Fitting a helical minibinder to a purine catabolism regulatory protein

The site poses a problem of mixed chemistry. It is a largely helical surface on a Streptomyces purine catabolism regulatory protein, where greasy side chains lie among hydroxyl groups, an amide and a pair of arginines. A binder has to cover the nonpolar parts without leaving the polar ones short of partners. Nothing here has been assayed: every structure and every effect on binding is a model's prediction.

The target sequence is MADLVRSVLVPLQQARGGAQPLLETLTAYFDSGCVAAEAARRLSLSVRAFTYRLERIQHLTGANPADPVHRYTLQTAVIGARLLDWPAKTL

The starting design, an 86-residue minibinder, is FKFLFKNAEYILRQGRKALKYGASKRRIRILLEFVEFTENFIDEQDAAIYNDPELRKNYRYYKRIFRKMFRILRKAKRLLRKALAQ

Modelled complex:
């Protein structure tokens, strides 16, 4: 699990403000059933701002959240981060 | 399919550990979410294979693999629910 989080999500730490805002974006996206408008609402963001964050995530991770295989990989990595209390705890 | 099996086995191991050693309710709920979206992904892959003429030629093989994964996930879910009740 730690290896997956390291390979998939650690690149998010390069974002200004750290990985946490982008992890929240992914969590909201998956919790909403991958509906951008609903996820944006939960984060109190415009759809445009939410979409920009998804594009940042895709750029940093190389994974397209709209692709089912990439999405499942991202979902798995987000679970791993939650179980390991990352990024609060180091891997 | 190797990634899916690895995830299913991981969840089962975590369910066994949660029963034997205890785990926080937060951790158990996270693992149950993991089961849920893994089951959904398998259903998506099953439908995609059935609807693809080339992949459908081997549908019995894929269906057998998916049945094995569902059995593992069902056991993991059962153990996690039992651990949650402790």
């Amino acid at each position: 699990m730690a290896d997956l989080v390291r390979s998939v999500l650690v690149p998010l730490q390069q974002a200004r403000g750290g990985a946490q805002p982008l992890l929240e974006t992914l969590t909201a996206y998956f919790d909403s059933g991958c509906v951008a408008a609903e996820a944006a609402r939960r984060l109190s963001l415009s759809v445009r701002a939410f979409t920009y964050r998804l594009e940042r995530i895709q750029h940093l991770t190389g994974a397209n959240p709209a692709d089912p295989v990439h999405r499942y990989t991202l979902q798995t990595a987000v679970i791993g981060a939650r179980l390991l209390d990352w990024p609060a705890k180091t891997l | 399919f190797k990634f899916l099996f690895k995830n299913a086995e991981y969840i089962l191991r975590q369910g066994r550990k949660a029963l034997k050693y205890g785990a926080s309710k937060r951790r158990i709920r996270i693992l149950l979410e993991f089961v849920e979206f893994t089951e959904n992904f398998i259903d998506e892959q099953d439908a995609a294979i059935y609807n693809d003429p080339e992949l459908r030629k081997n549908y019995r093989y894929y269906k057998r693999i998916f049945r094995k994964m569902f059995r593992i996930l069902r056991k993991a879910k059962r153990l996690l629910r039992k651990a949650l009740a402790q």

The binder meets the target with two helices. From its first helix, Phe3 and Leu4 lie against the target's Tyr72, Asn7 hydrogen-bonds to the target's Tyr72 and Thr76, and Tyr10 rests on the target's Met1. Its second helix runs along the site, from Arg27 at the target's Leu83 to Glu44 at the target's Arg71. Substitutions are always in the binder, and each variant is made from the running best and compared with it, beginning with this design.

According to the structural model, F34Y/F41L greatly decreases binding. The binder's Tyr34 keeps the contacts phenylalanine had with the target's Met1, Thr76 and Ile79, but Leu41 holds only the target's Tyr72, giving up Pro68 and Val69. The binder's Asn7 also loses both hydrogen bonds. The added hydroxyl, the shorter reach at position 41, or both could be responsible.

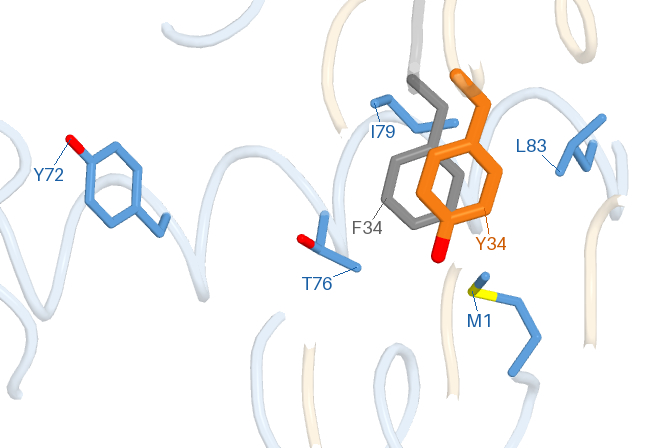
F34Y is shown with the target's Met1, Tyr72, Thr76, Ile79 and Leu83, with the old side chain gray, the new one orange and target residues blue. Dashes in these pictures mark polar contacts in a single prediction; only those that persist from model to model count as bonds in the text.

Once F34H/E44Q is made, the binder is predicted to grip the target far more loosely. His34 trades the target's Met1 for Tyr72 and puts a polar ring against Ile79. Neutral Gln44 only grazes the target's Pro68 and Arg71, so the salt bridge to that arginine is gone, as is the bond from the binder's Asn7 to the target's Thr76.

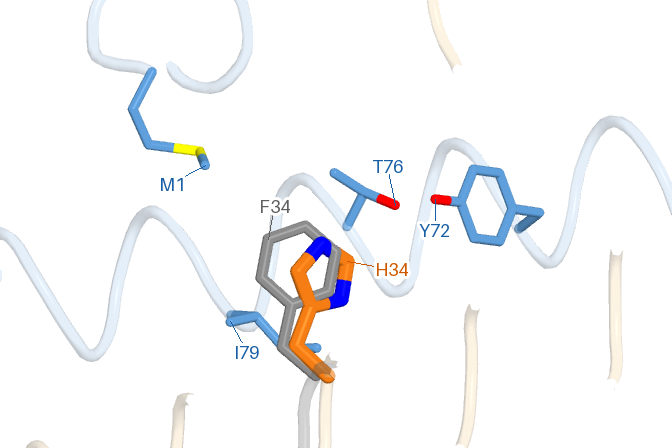
F34H is shown with the target's Met1, Tyr72, Thr76 and Ile79.

The sequence containing F34L/R60P binds much more loosely in the model. Of the three target residues that phenylalanine covered, Leu34 retains only Ile79, and the binder's Asn7 and Thr38 each lose a hydrogen bond. Position 60 has no steady target contact before or after, but proline could disrupt the binder's third helix, so the leucine cannot be blamed alone.

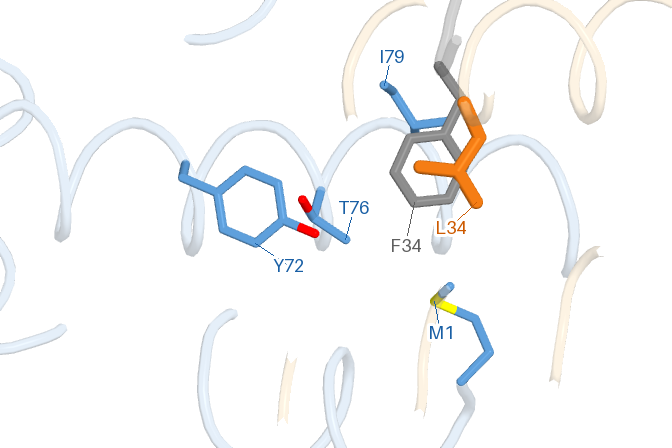
F34L is shown with the target's Met1, Tyr72, Thr76 and Ile79.

If the binder is edited by F34M/E44I, it is expected to bind far less strongly. The flexible Met34 reaches the target's Met1 and Ile79 but misses Thr76, while Ile44 cannot pair with the target's Arg71 and makes no lasting contact. Once again the binder's Asn7 lets go of the target's Thr76.

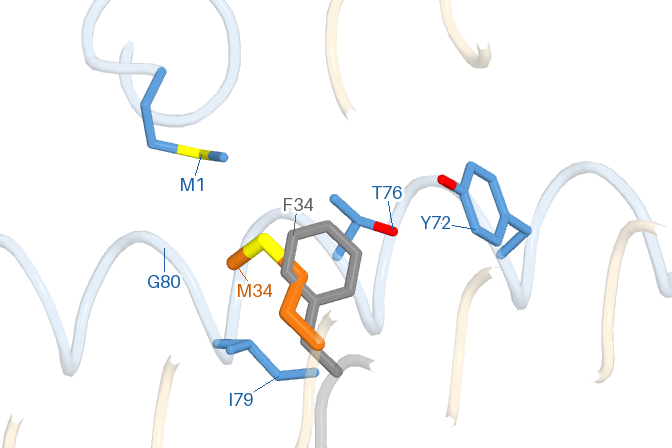
F34M is shown with the target's Met1, Tyr72, Thr76, Ile79 and Gly80.

The N7Y/T38W variant is predicted to bind much less avidly than the running best. The binder's Asn7 and Thr38 both hydrogen-bonded to the target's Tyr72, and Asn7 to Thr76 as well. Their replacements offer only packing, Tyr7 against the target's Met1, Leu4 and Thr76, and Trp38 against Thr76. Bulky rings seem a poor exchange for small polar groups that satisfy the target's hydroxyls.

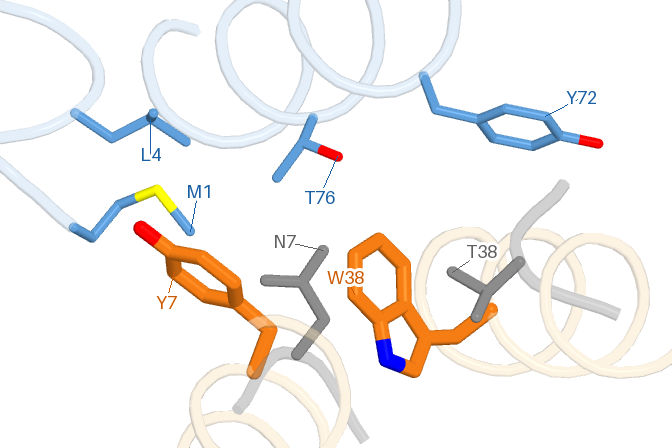
N7Y and T38W are shown with the target's Met1, Leu4, Tyr72 and Thr76.

In the structural model, R26V/F34A decreases binding. Ala34 touches only the target's Ile79, and Val26 loses the arginine's glancing contact with the target's Arg82. The drop is smaller than in the earlier variants at position 34, perhaps because the surrounding hydrogen bonds survive, although the accompanying substitutions differ too.

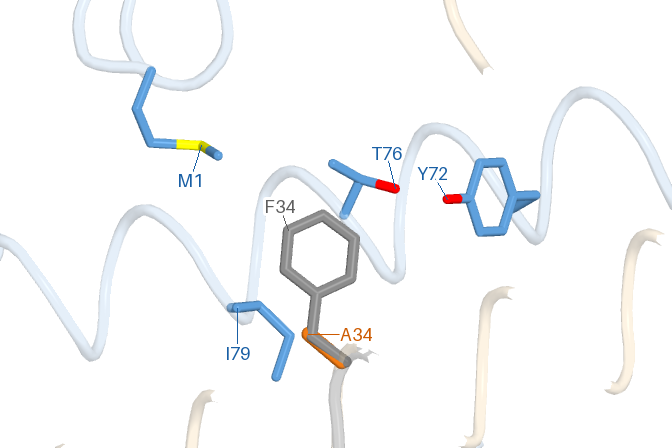
F34A is shown with the target's Met1, Tyr72, Thr76 and Ile79.

With I30V/F34Q, the computed grip is far looser. The model cannot place this binder with confidence, so there are no new contacts to read. The binder's Ile30 and Phe34 both covered the target's Ile79, and shortening one while making the other polar plausibly undermines that hydrophobic patch.

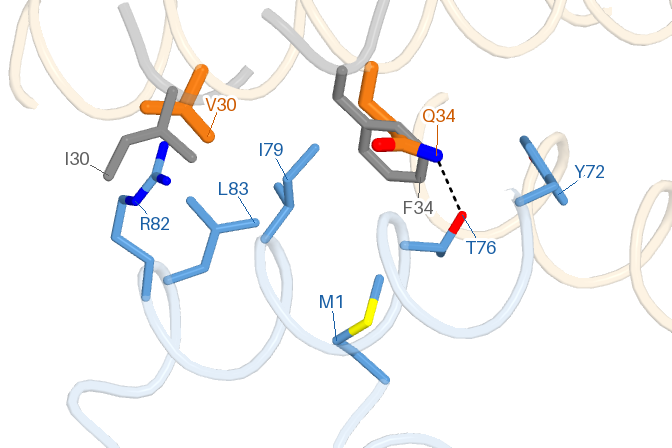
I30V and F34Q are shown with the target's Met1, Tyr72, Thr76, Ile79, Arg82 and Leu83.

The sequence containing F3V/L4M is predicted to bind much more loosely. The binder's Phe3 spanned the target's Leu4, Tyr72 and Thr76, whereas the short, branched valine reaches only Tyr72. Met4 touches that tyrosine as leucine did. The binder's Thr38 also loses its hydrogen bond, suggesting a disturbance that spreads beyond the first helix.

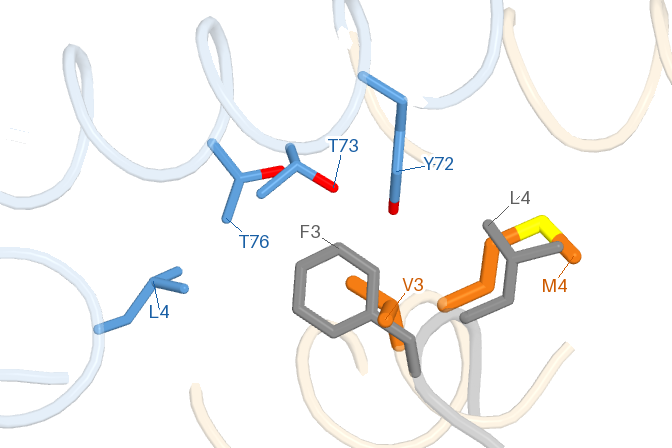
F3V and L4M are shown with the target's Leu4, Tyr72, Thr73 and Thr76.

Edited by L31P/F37Y, the binder is expected to bind far less strongly. Pro31 scarcely reaches the target's Leu83, on which leucine rested, and may distort the main binding helix. Tyr37 gains a hydrogen bond to the target's Gln75 but gives up the phenylalanine's contacts with Tyr72, Thr76 and Ile79. The new bond evidently does not offset the other changes.

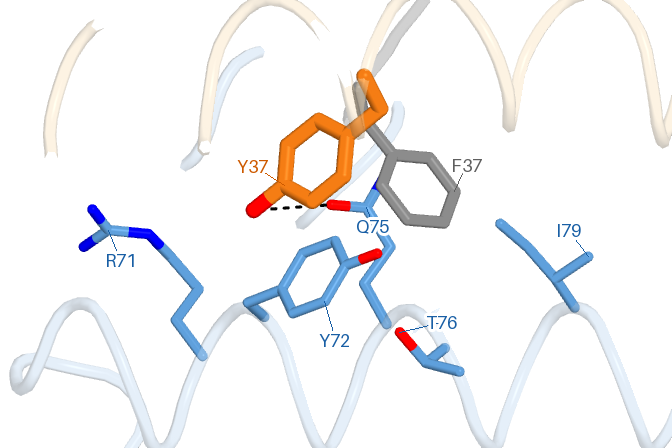
F37Y is shown with the target's Arg71, Tyr72, Gln75, Thr76 and Ile79.

The L31H/Y59H variant is predicted to bind more avidly, and becomes the running best. His31 lies against the target's Leu83 as leucine did, and position 59, in the binder's third helix, stays clear of the target. The binder's Arg26 gains a hydrogen bond to the backbone of the target's Arg82, while its Phe3 leaves the target's Leu4. That bond may help, but neither histidine can be credited separately.

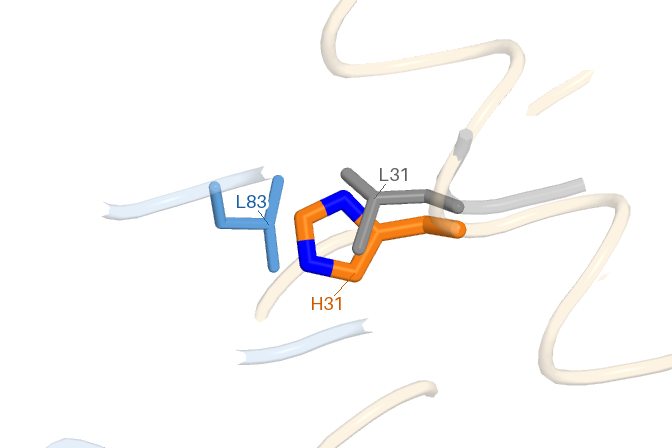
L31H is shown with the target's Leu83.

According to the model, F3L/H31L decreases binding. Leu3 keeps the target's Tyr72 and exchanges Thr76 for Thr73. The restored Leu31 still meets the target's Leu83, but the binder's Arg26 loses its new backbone bond. Either that loss or the smaller side chain at position 3 could account for the drop.

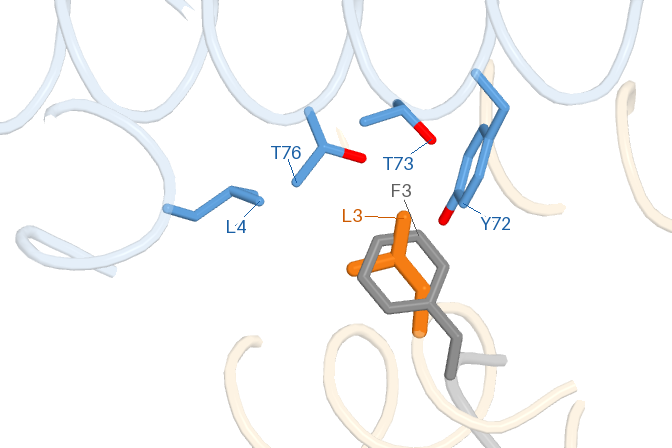
F3L is shown with the target's Leu4, Tyr72, Thr73 and Thr76.

Once H31L/F37L is made, the binder is predicted to grip more tightly. Leu31 again covers the target's Leu83, and Leu37 keeps the target's Tyr72 and Gln75 while releasing Thr76 and Ile79. Meanwhile the binder's Phe3 picks up the target's Leu4 and Thr73, and its Phe34 reaches the target's Met1. A smaller residue at 37 may let these rings settle better. Since H31L also appeared in the preceding variant, F37L is the likelier contributor, though it is not tested alone. This is the new running best, carrying Leu37 and His59, with leucine back at 31.

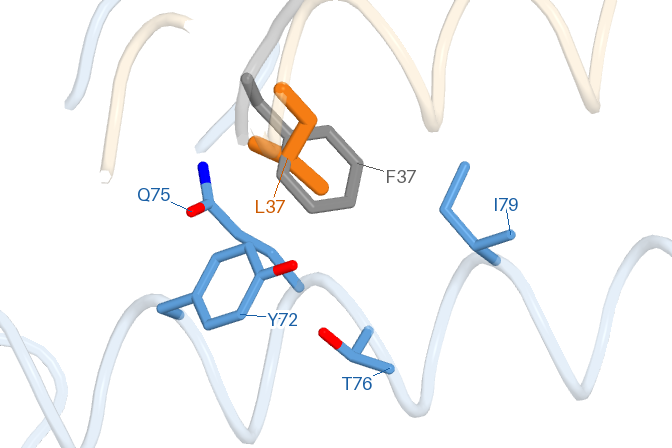
F37L is shown with the target's Tyr72, Gln75, Thr76 and Ile79.

The sequence containing F3L/I65D binds with essentially unchanged tightness in the model, and the running best stays. Leu3 holds the target's Tyr72 and Thr73 but drops Leu4 and Thr76. Neither residue at the binder's position 65 has a stable target contact. In this background the ring at position 3 looks dispensable.

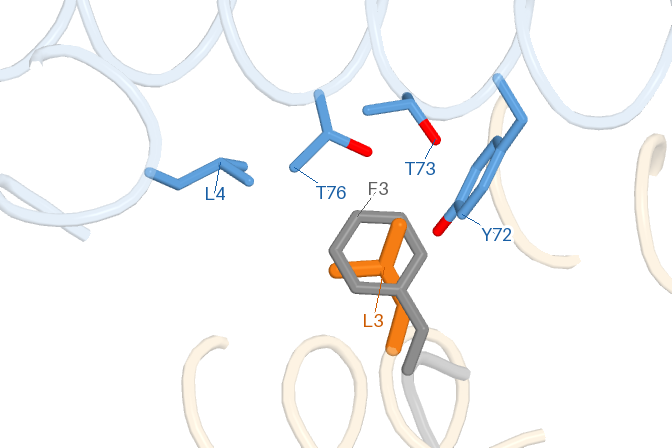
F3L is shown with the target's Leu4, Tyr72, Thr73 and Thr76.

If the binder is edited by F3L/F34L, it is expected to bind about as strongly, so neither substitution is kept. Leu3 contacts the target's Leu4, Tyr72 and Thr73, and Leu34 covers the target's Thr76 and Ile79, though not Met1. The earlier large loss with F34L may therefore have owed much to the accompanying proline, or to the phenylalanine then at position 37.

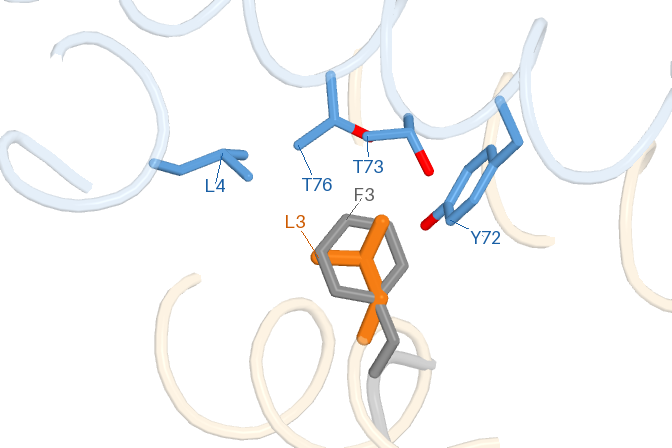
F3L is shown with the target's Leu4, Tyr72, Thr73 and Thr76.

The F3L/L4A variant is predicted to bind about as well as the running best, and is not carried forward. Leu3 lies on the target's Tyr72, Thr73 and Thr76, and even alanine at the binder's position 4 still touches that tyrosine. Little bulk seems to be needed there.

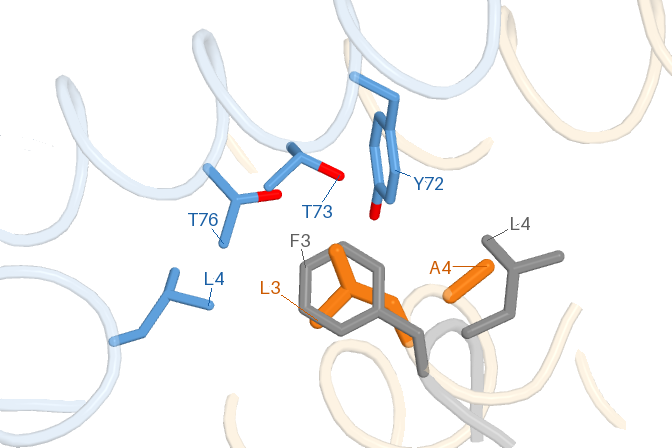
F3L and L4A are shown with the target's Leu4, Tyr72, Thr73 and Thr76.

In the structural model, R26Q/F41L decreases binding. Gln26 loses the arginine's faint contact with the target's Arg82, and Leu41 keeps the target's Pro68 and Tyr72 but misses Val69. The binder's Phe3 shifts onto that valine, leaving the target's Leu4, Thr73 and Thr76. Both variants with F41L have lost ground, hinting that this end of the site needs the reach of a ring.

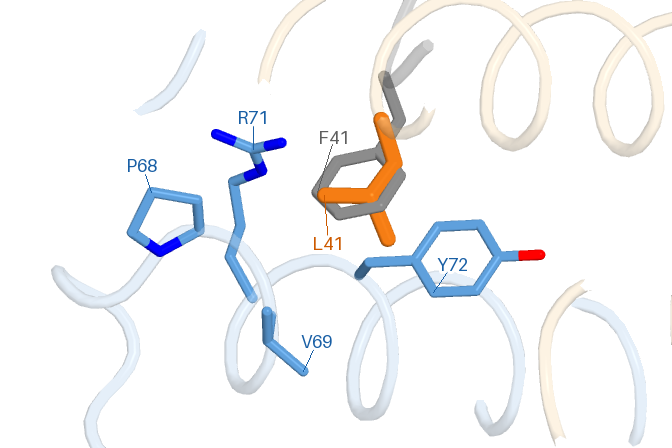
F41L is shown with the target's Pro68, Val69, Arg71 and Tyr72.

With Y10V/E44D, the predicted grip is looser. Val10 still touches the target's Met1, but Asp44 makes no salt bridge with the target's Arg71. The charge is the same, so aspartate is probably just too short. The binder's Phe3 also loses the target's Leu4, Thr73 and Thr76.

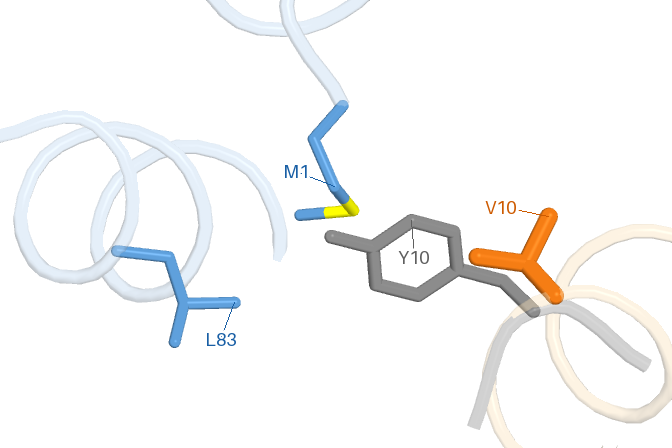
Y10V is shown with the target's Met1 and Leu83.

The sequence containing Y10F/I30F is computed to bind far more loosely. Phe10 keeps the contact with the target's Met1, while Phe30 stays on the target's Arg82 and Leu83 but leaves Ile79. The binder's Glu33 and Leu37 now touch that isoleucine, and its Phe3 sheds the target's Leu4, Thr73 and Thr76. A ring at position 30 may be too bulky and shift the binder, though the loss of the hydroxyl at position 10 could also matter.

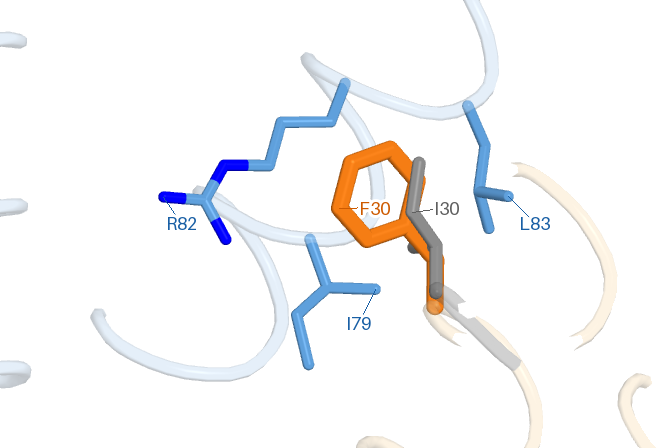
I30F is shown with the target's Ile79, Arg82 and Leu83.

The best design overall is the one produced by H31L/F37L. It differs from the start only by F37L/Y59H, has a confidently modelled interface and is predicted to bind better than the starting design.

Its sequence is FKFLFKNAEYILRQGRKALKYGASKRRIRILLEFVELTENFIDEQDAAIYNDPELRKNHRYYKRIFRKMFRILRKAKRLLRKALAQ

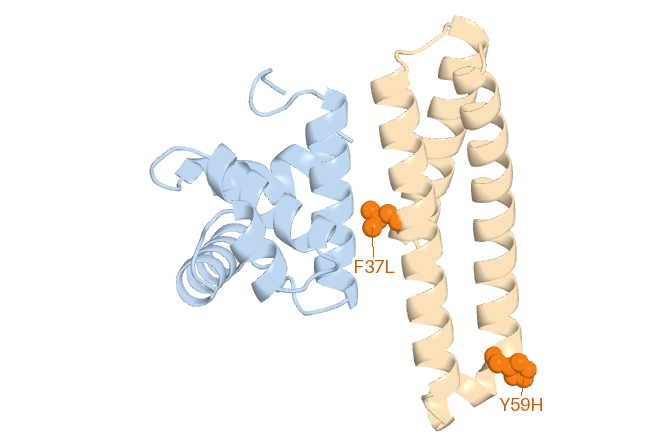
The final complex is shown with the target pale blue, the binder pale orange and the side chains changed by F37L/Y59H as orange spheres.

The predictions favor a binder that lays a hydrophobic stripe along the target's helix and pairs its polar groups precisely. Because substitutions came in pairs, the preferences at single positions are inferences. On the binder, the stripe runs from Phe41, over the target's Pro68, Val69 and Tyr72, through Leu37 and Phe34, to Ile30 against the target's Ile79, Arg82 and Leu83. Leucine appears to suit position 37 better than an aromatic ring. With it in place, binder positions 3 and 34 accept phenylalanine or leucine and position 4 accepts alanine, while position 31 can meet the target's Leu83 with leucine or histidine.

For the polar contacts, the predictions favor the binder's small Asn7 and Thr38 bonding to the target's Tyr72, with Asn7 also serving Thr76, and a full-length glutamate at 44 reaching the target's Arg71. The binder's Glu33 pairs with the target's Arg82 and its Arg27 with the backbone of the target's Leu83, though neither was varied. They argue against prolines within the binder's helices, large rings at 7, 30 and 38, polar or very small side chains at 34, a smaller residue at 41, and anything at 44 that breaks the salt bridge.